# Mutating a minibinder against a PRC-barrel protein

The target was a PRC-barrel domain-containing protein from Nitrolancea hollandica Lb, possibly a single domain of it.

Target sequence: MTPPELLMMARIRAGMDVCDSEGVKIGTVEKIYTAADYGVPPPRFAPVVVEPYLRVDSDGKQLFIPFGAISDVTDDCVVLTVIRDRIGEQWWDQKPSFLKG

Starting minibinder, 63 residues: NKRKKRKKLLKVVIKFLQKLIENLLQWAFMAFDNGDKKSFEEYMKDVKKYMDLMMKYVKELAQ

Co-folded model of the target and the binder:
Amino acid sequence: MTPPELLMMARIRAGMDVCDSEGVKIGTVEKIYTAADYGVPPPRFAPVVVEPYLRVDSDGKQLFIPFGAISDVTDDCVVLTVIRDRIGEQWWDQKPSFLKG
Amino acid sequence: NKRKKRKKLLKVVIKFLQKLIENLLQWAFMAFDNGDKKSFEEYMKDVKKYMDLMMKYVKELAQ
């Protein structure tokens, strides 16, 4: 992670709104998974990437959103890179096997 | 105050980097024990990168 990404990650708190790329609320942050929450090494497809995940409550369903899908963190919400119509295509409803808790 | 807000964020980042480094070291030791020299070297590269960054932020907080 780069220094700007680390500083952006540091602003995220449980209870924050999560919004699509157009600013529409889609859920609320329940938990932030950091490197300490990895049970096994993440899959490697390039240089080692230990990426935070957000567990997001979206209408009673849990989404597991990787930090790479976040474009900005405002005072109001965590803003995603995609519109809400494309969230179903991301397979975020499946908890990555490397996350514990 | 922007300076106080930044220091608060840096403390969070330092804690995150510390835990990340601990995990990378654990995974490096596992790779070494398994004879996976390539993964060991990649994990240790990341350990150095994040330690250098963490030390930079620690020095900034001490100013």
């Amino acid at each position: 992670m780069t220094p700007p990404e680390l500083l952006m990650m540091a602003r995220i708190r449980a209870g924050m709104d999560v919004c699509d790329s157009e600013g529409v609320k889609i859920g609320t942050v329940e938990k932030i998974y950091t490197a300490a929450d990895y049970g096994v090494p993440p899959p490697r497809f390039a240089p080692v990437v230990v990426e935070p995940y957000l567990r997001v409550d979206s209408d009673g369903k849990q989404l597991f959103i990787p930090f790479g899908a976040i474009s900005d963190v405002t005072d109001d919400c965590v803003v995603l890179t995609v519109i809400r119509d494309r969230i179903g295509e991301q397979w975020w409803d499946q908890k990555p096997s490397f996350l514990k808790g | 105050n922007k300076r106080k807000k930044r220091k608060k964020l840096l403390k969070v980042v330092i804690k995150f980097l510390q835990k990340l480094i601990e995990n990378l070291l654990q995974w490096a030791f596992m790779a070494f024990d398994n004879g996976d020299k390539k993964s060991f070297e990649e994990y240790m590269k990341d350990v150095k990168k994040y330690m250098d960054l963490m030390m930079k932020y620690v020095k900034e907080l001490a100013q």

The target's site combined helical residues (P3, L6, L7, M9, A10, R11, A35, A36) with loop residues, including M1, T34, Y38, V40, P41, P42, V48 and V50. The binder met this largely nonpolar surface with two helices, the first supplying most of the contacts. Nothing here was measured; every structure and effect is a prediction.

Each step mutated the working design, the best binder so far, and was compared with it.

## Step 1: N23D, L24F, L53K

Together, N23D, L24F and L53K weakened predicted binding. The binder's N23 had hydrogen-bonded to the backbone of target A35, L24 had grazed target V48, and L53 had rested on target P3. The variant could not be placed reliably. Two new charges beside nonpolar surface may have hurt, but no mutation could be singled out.

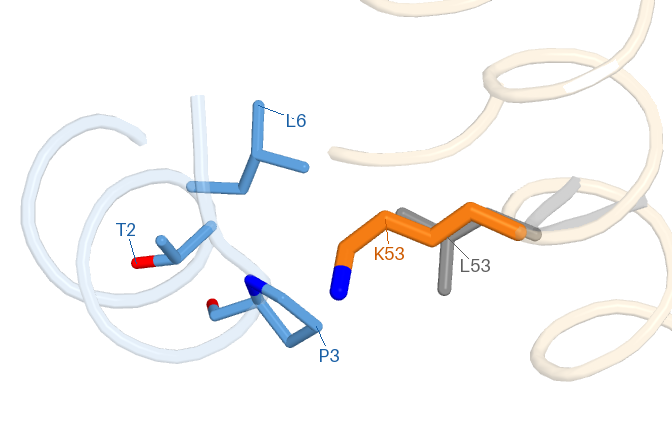
L53K near target T2, P3 and L6, overlaid on the earlier pose, with the old side chain gray, the new one orange and target residues blue. Here and below, any dashes link polar atoms that lie close in one sampled model; the text counts only contacts that most of the models share.

## Step 2: F16Y, L17F, L24R

For modelled binding, the combination of F16Y, L17F and L24R was harmful. On the first helix, F16 had nestled among target M1, L6, M9, T34 and P52, with L17 also against L6. Added bulk may have crowded this patch, though the uncertain pose left L24R a suspect too.

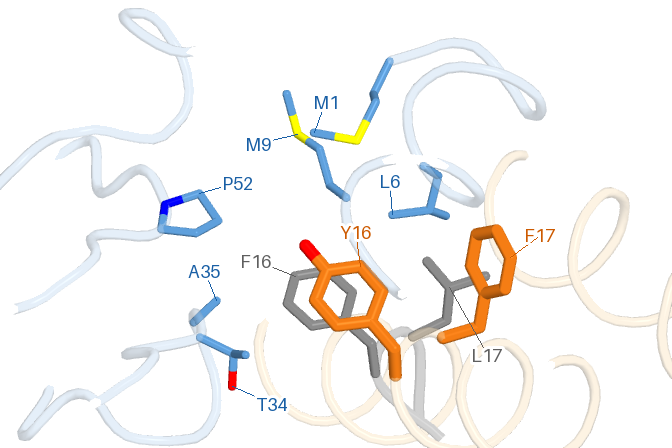
F16Y and L17F beside target M1, L6, M9, T34 and P52.

## Step 3: N23M

Grafting N23M onto the working design loosened its predicted grip. Methionine's side chain cannot replace asparagine's hydrogen bond to the backbone of target A35, a plausible reason why no clear binding position emerged.

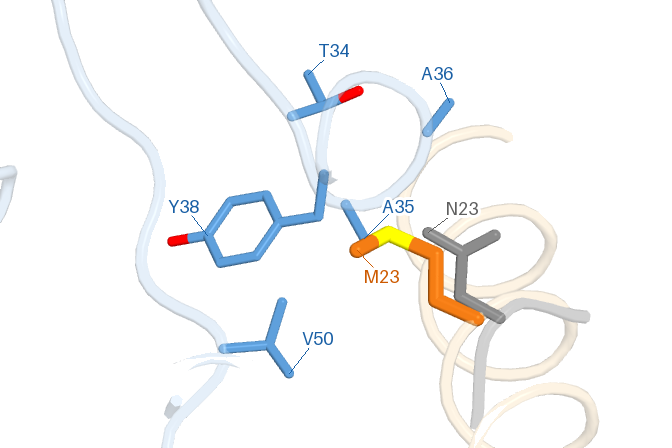
N23M near target A35, A36 and Y38, overlaid on the earlier pose.

## Step 4: L53F

L53F left computed binding about as it was and was not adopted. On the second helix, phenylalanine preserved the nonpolar character facing target P3, though the model was too uncertain to show whether the contact survived.

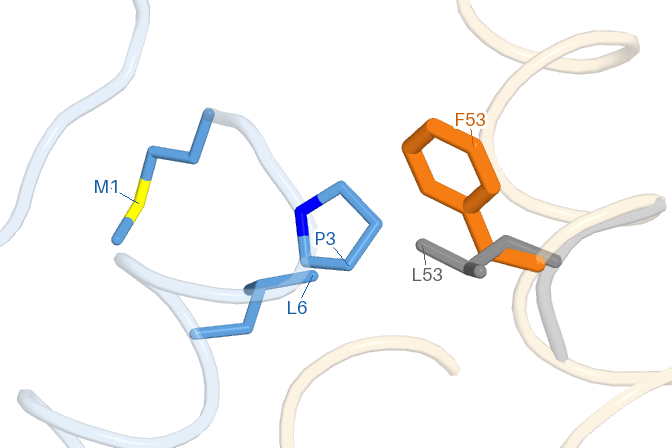
L53F beside target M1, P3 and L6.

## Step 5: Y50E

Y50E was predicted to harm binding. The binder's Y50, on the second helix, had hydrogen-bonded to the backbone of target M1. The shorter, charged glutamate probably could not do the same job, and the variant's placement was doubtful.

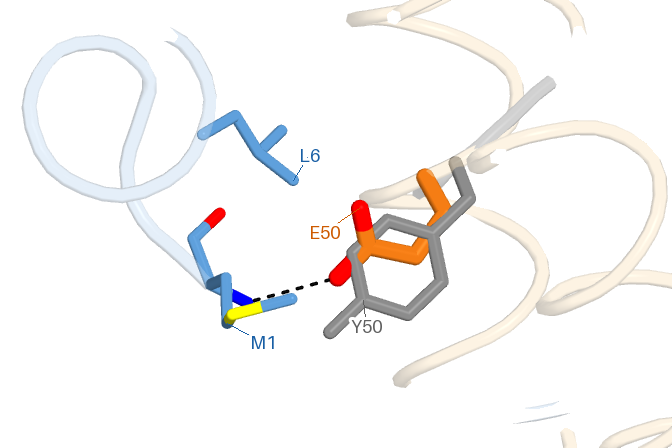
Y50E beside target M1 and L6.

## Step 6: L9D, F16R, E42A

Adding L9D, F16R and E42A loosened the modelled grip. The binder's L9 had lain against target A10 and R11, F16 had covered the patch around target M9, and E42 had only brushed target V48. No dependable pose resulted, perhaps because two hydrophobic contact residues became charged at once.

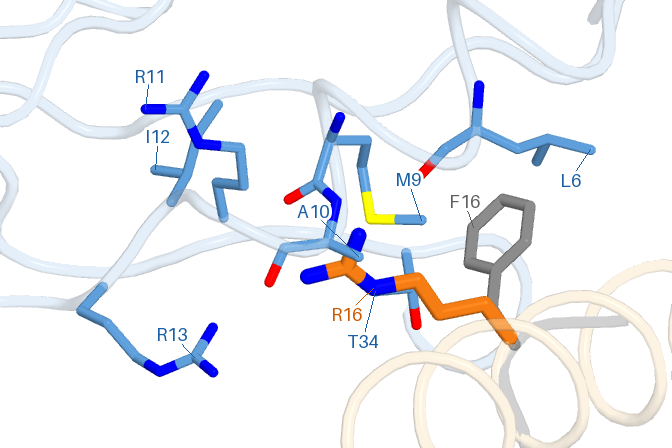
F16R near target L6, M9, A10 and T34, overlaid on the earlier pose.

## Step 7: K5E

K5E strengthened predicted binding and entered the working design. Neither residue touched the target consistently, so contacts did not explain the gain. Glutamate may have eased repulsion within the binder's lysine- and arginine-rich N-terminus.

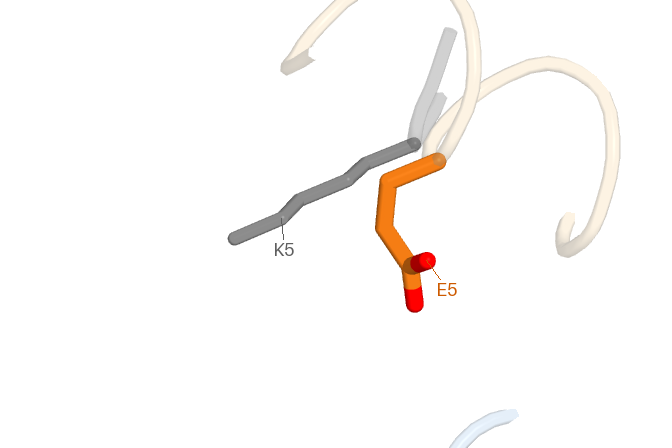
K5E, with no target residue close enough to be drawn.

## Step 8: K19M

For expected binding, K19M was very harmful. The binder's K19, on the first helix, had leaned on target A36. Methionine has a similar reach but no charge, so this position may have needed a polar tip. The variant found no convincing pose.

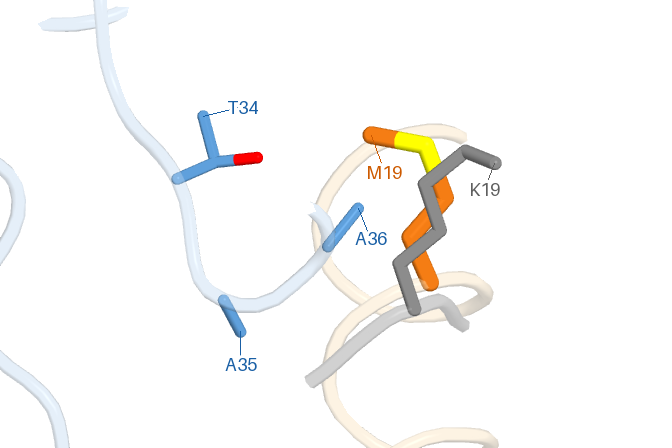
K19M beside target T34, A35 and A36.

## Step 9: Y43A

Introducing Y43A greatly loosened the predicted grip. In the working design, the second helix's Y43 lay against P47 in a target loop. Removing the ring probably withdrew that support, and the binder's position became uncertain.

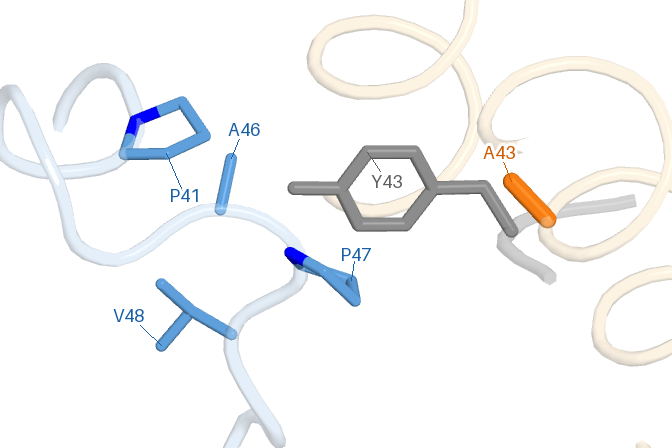
Y43A near target P41, P47 and V48, overlaid on the earlier pose.

## Step 10: L9K, K19Y, L20F

L9K, K19Y and L20F together sharply weakened computed binding. Binder L9 had touched target A10 and R11, K19 had touched A36, and L20 had fitted against A35 and V50. Repulsion from R11 or crowding by the new rings could have contributed, but the unresolved pose did not distinguish them.

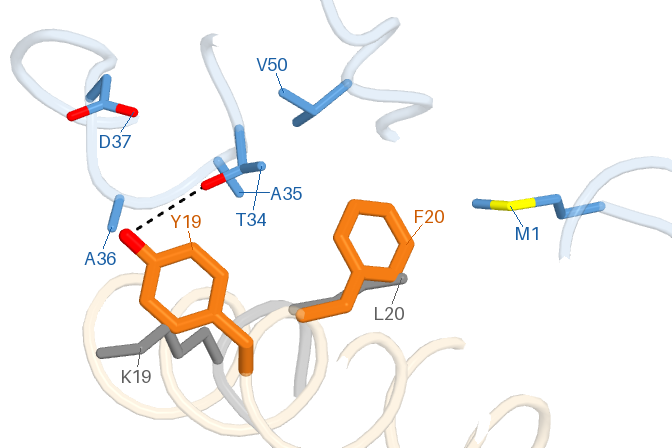
L20F and K19Y beside target T34, A35, A36 and V50.

## Step 11: N23D

For modelled binding, N23D alone was very damaging, leaving no trustworthy pose. Aspartate resembles asparagine in shape, but its side chain only accepts hydrogen bonds. The loss suggested that the backbone around target A35 favored a donor.

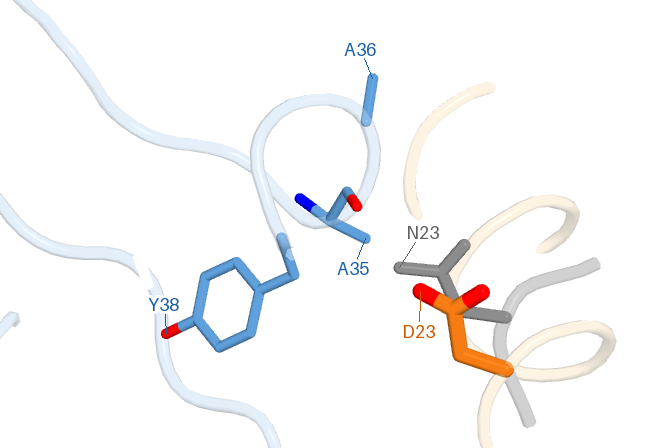
N23D beside target A35, A36 and Y38.

## Step 12: V13E, Y43I, Y57N

Grafting on V13E, Y43I and Y57N greatly loosened the expected grip. Binder V13 had sat against target L6 and L7, Y43 against P47, and Y57 at the fringe of P3. A charge facing leucines and the missing Y43 ring were both plausible causes, with no reliable pose to check.

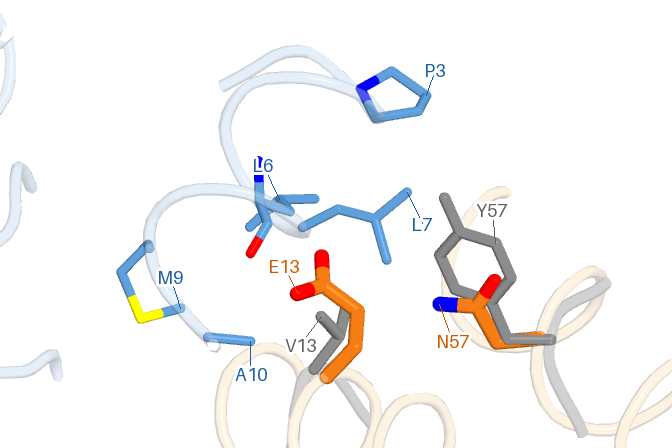
V13E and Y57N near target P3, L6 and L7, overlaid on the earlier pose.

## Step 13: L9E

L9E severely weakened predicted binding and left the placement unclear. Glutamate might seem a natural partner for target R11, but leucine's nonpolar contact with A10 and R11 apparently mattered more. Aspartate and lysine here had also appeared in weaker variants.

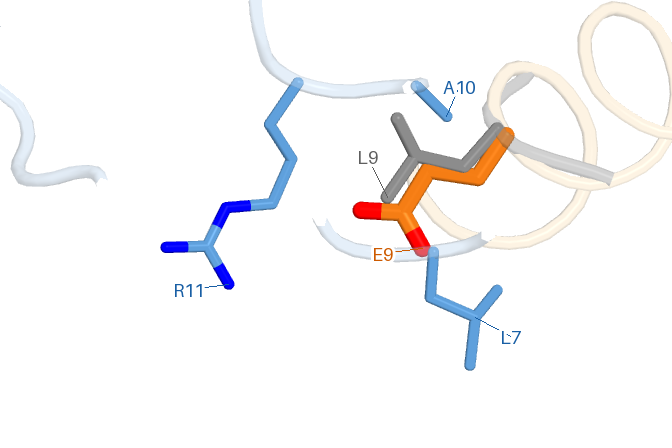
L9E beside target L7, A10 and R11.

## Step 14: Y43Q

For computed binding, Y43Q was detrimental, though less so than Y43A. Glutamine retains some bulk but lacks the flat aromatic face that suits a proline such as target P47. Its own contacts could not be established.

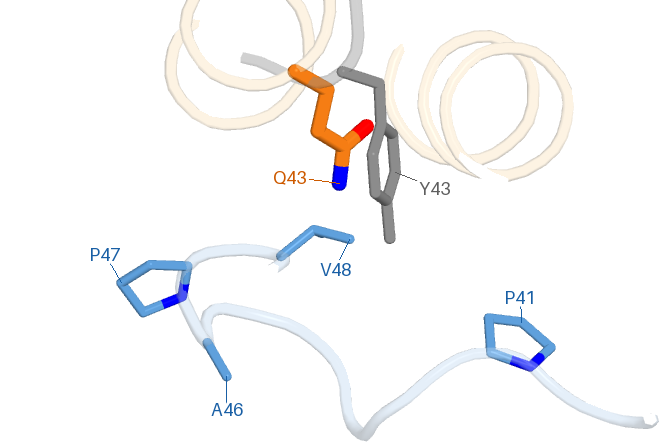
Y43Q beside target P41, P47 and V48.

## Step 15: K19I

Adding K19I greatly loosened the modelled grip, and no firm pose emerged. Like methionine, isoleucine put a nonpolar group beside target A36, reinforcing the inference that binder position 19 preferred a charged or polar end.

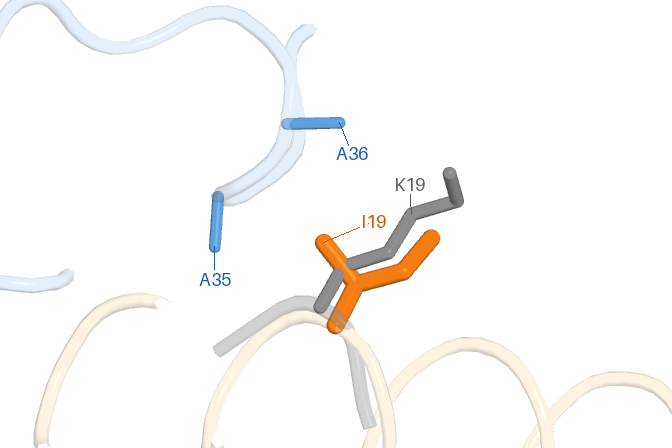
K19I beside target A35 and A36.

## Step 16: N23K

N23K greatly strengthened predicted binding and joined K5E in the working design. Where asparagine had bonded to the backbone of target A35, lysine lay along A35 and A36 and hydrogen-bonded to the backbone of Y38. A long chain ending in a donor, which neither methionine nor aspartate offered, apparently outweighed the nearby positive charge of target K100.

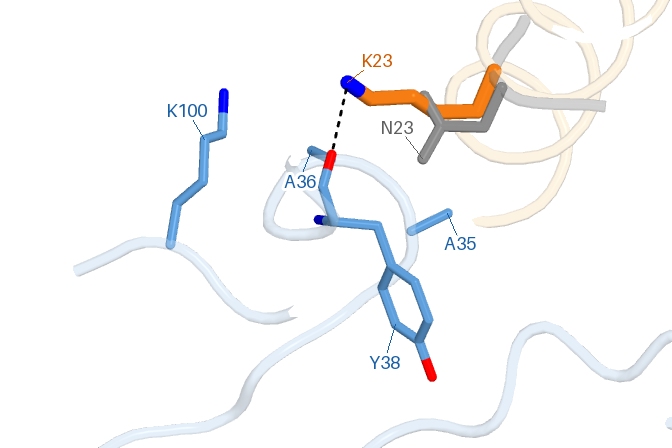
N23K beside target A35, A36, Y38 and K100.

## Step 17: F16L

For expected binding, F16L was harmful. The smaller leucine kept target M9 and reached A10, but gave up M1, L6, T34 and P52. That reduced coverage probably accounted for the loss.

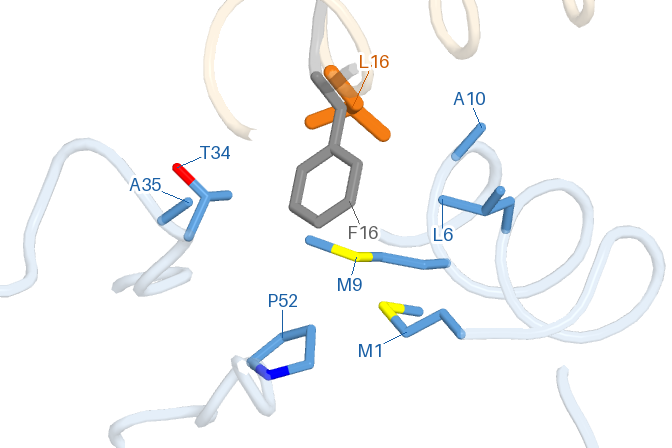
F16L among target M1, L6, M9, A10, T34 and P52.

## Step 18: F16L, K19E, L24N

Grafting F16L, K19E and L24N onto the working design improved its predicted grip, and all three were kept. Binder L16 now touched target T34 as well as M9 and A10. K19 had by then only skimmed target A35 and A36, whereas E19 rested on A36 and hydrogen-bonded to T34. N24 remained peripheral, near target V48 and V50, while binder L9 gained contact with target L7.

Since F16L alone had hurt, its companions evidently compensated. The new hydrogen bond was a plausible contributor, but K19E was never tested separately.

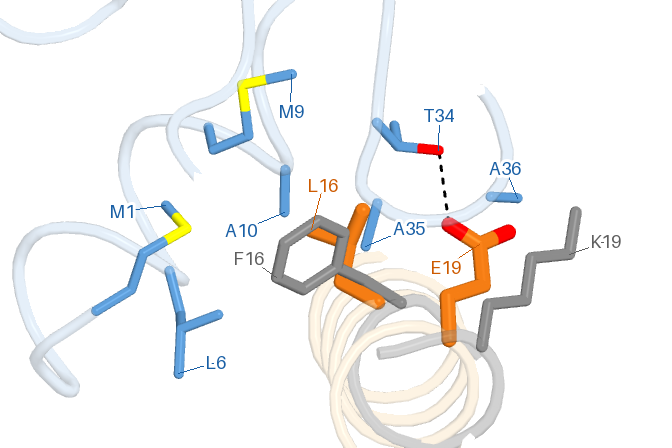
F16L and K19E beside target M9, A10, T34 and A36.

## What the target wanted

The best design carried K5E, F16L, K19E, N23K and L24N. It was predicted to bind far better than the start, with a confidently modelled interface.

Final sequence: NKRKERKKLLKVVIKLLQELIEKNLQWAFMAFDNGDKKSFEEYMKDVKKYMDLMMKYVKELAQ

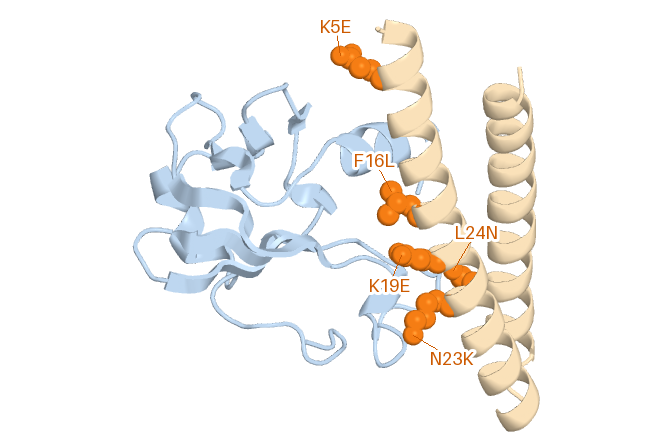
The final complex, with the target pale blue, the binder pale orange and the mutated side chains as orange spheres.

The predictions favored nonpolar side chains at binder positions 9, 12, 13, 16 and 17, against the target's L6 to R11 stretch, and leucine at 20 against A35 and V50. Beside these, they favored long, polar-tipped residues: lysine at 23 reaching the target's Y38 backbone and, within the winning combination, glutamate at 19 reaching T34. Glutamate also helped at 5, away from the interface.

Aromatic binder residues met the target's loops: Y43 against V48 or P47, Y50 bonded to the M1 backbone, and W27, never mutated, across Y38, V40, P41, P42 and V50. Binder position 53, facing target P3, tolerated leucine or phenylalanine.

The predictions argued against charge at binder position 9, nonpolar replacements at 19, aspartate or methionine at 23, removing the tyrosine at 43 or 50, and shrinking F16 without accompanying changes.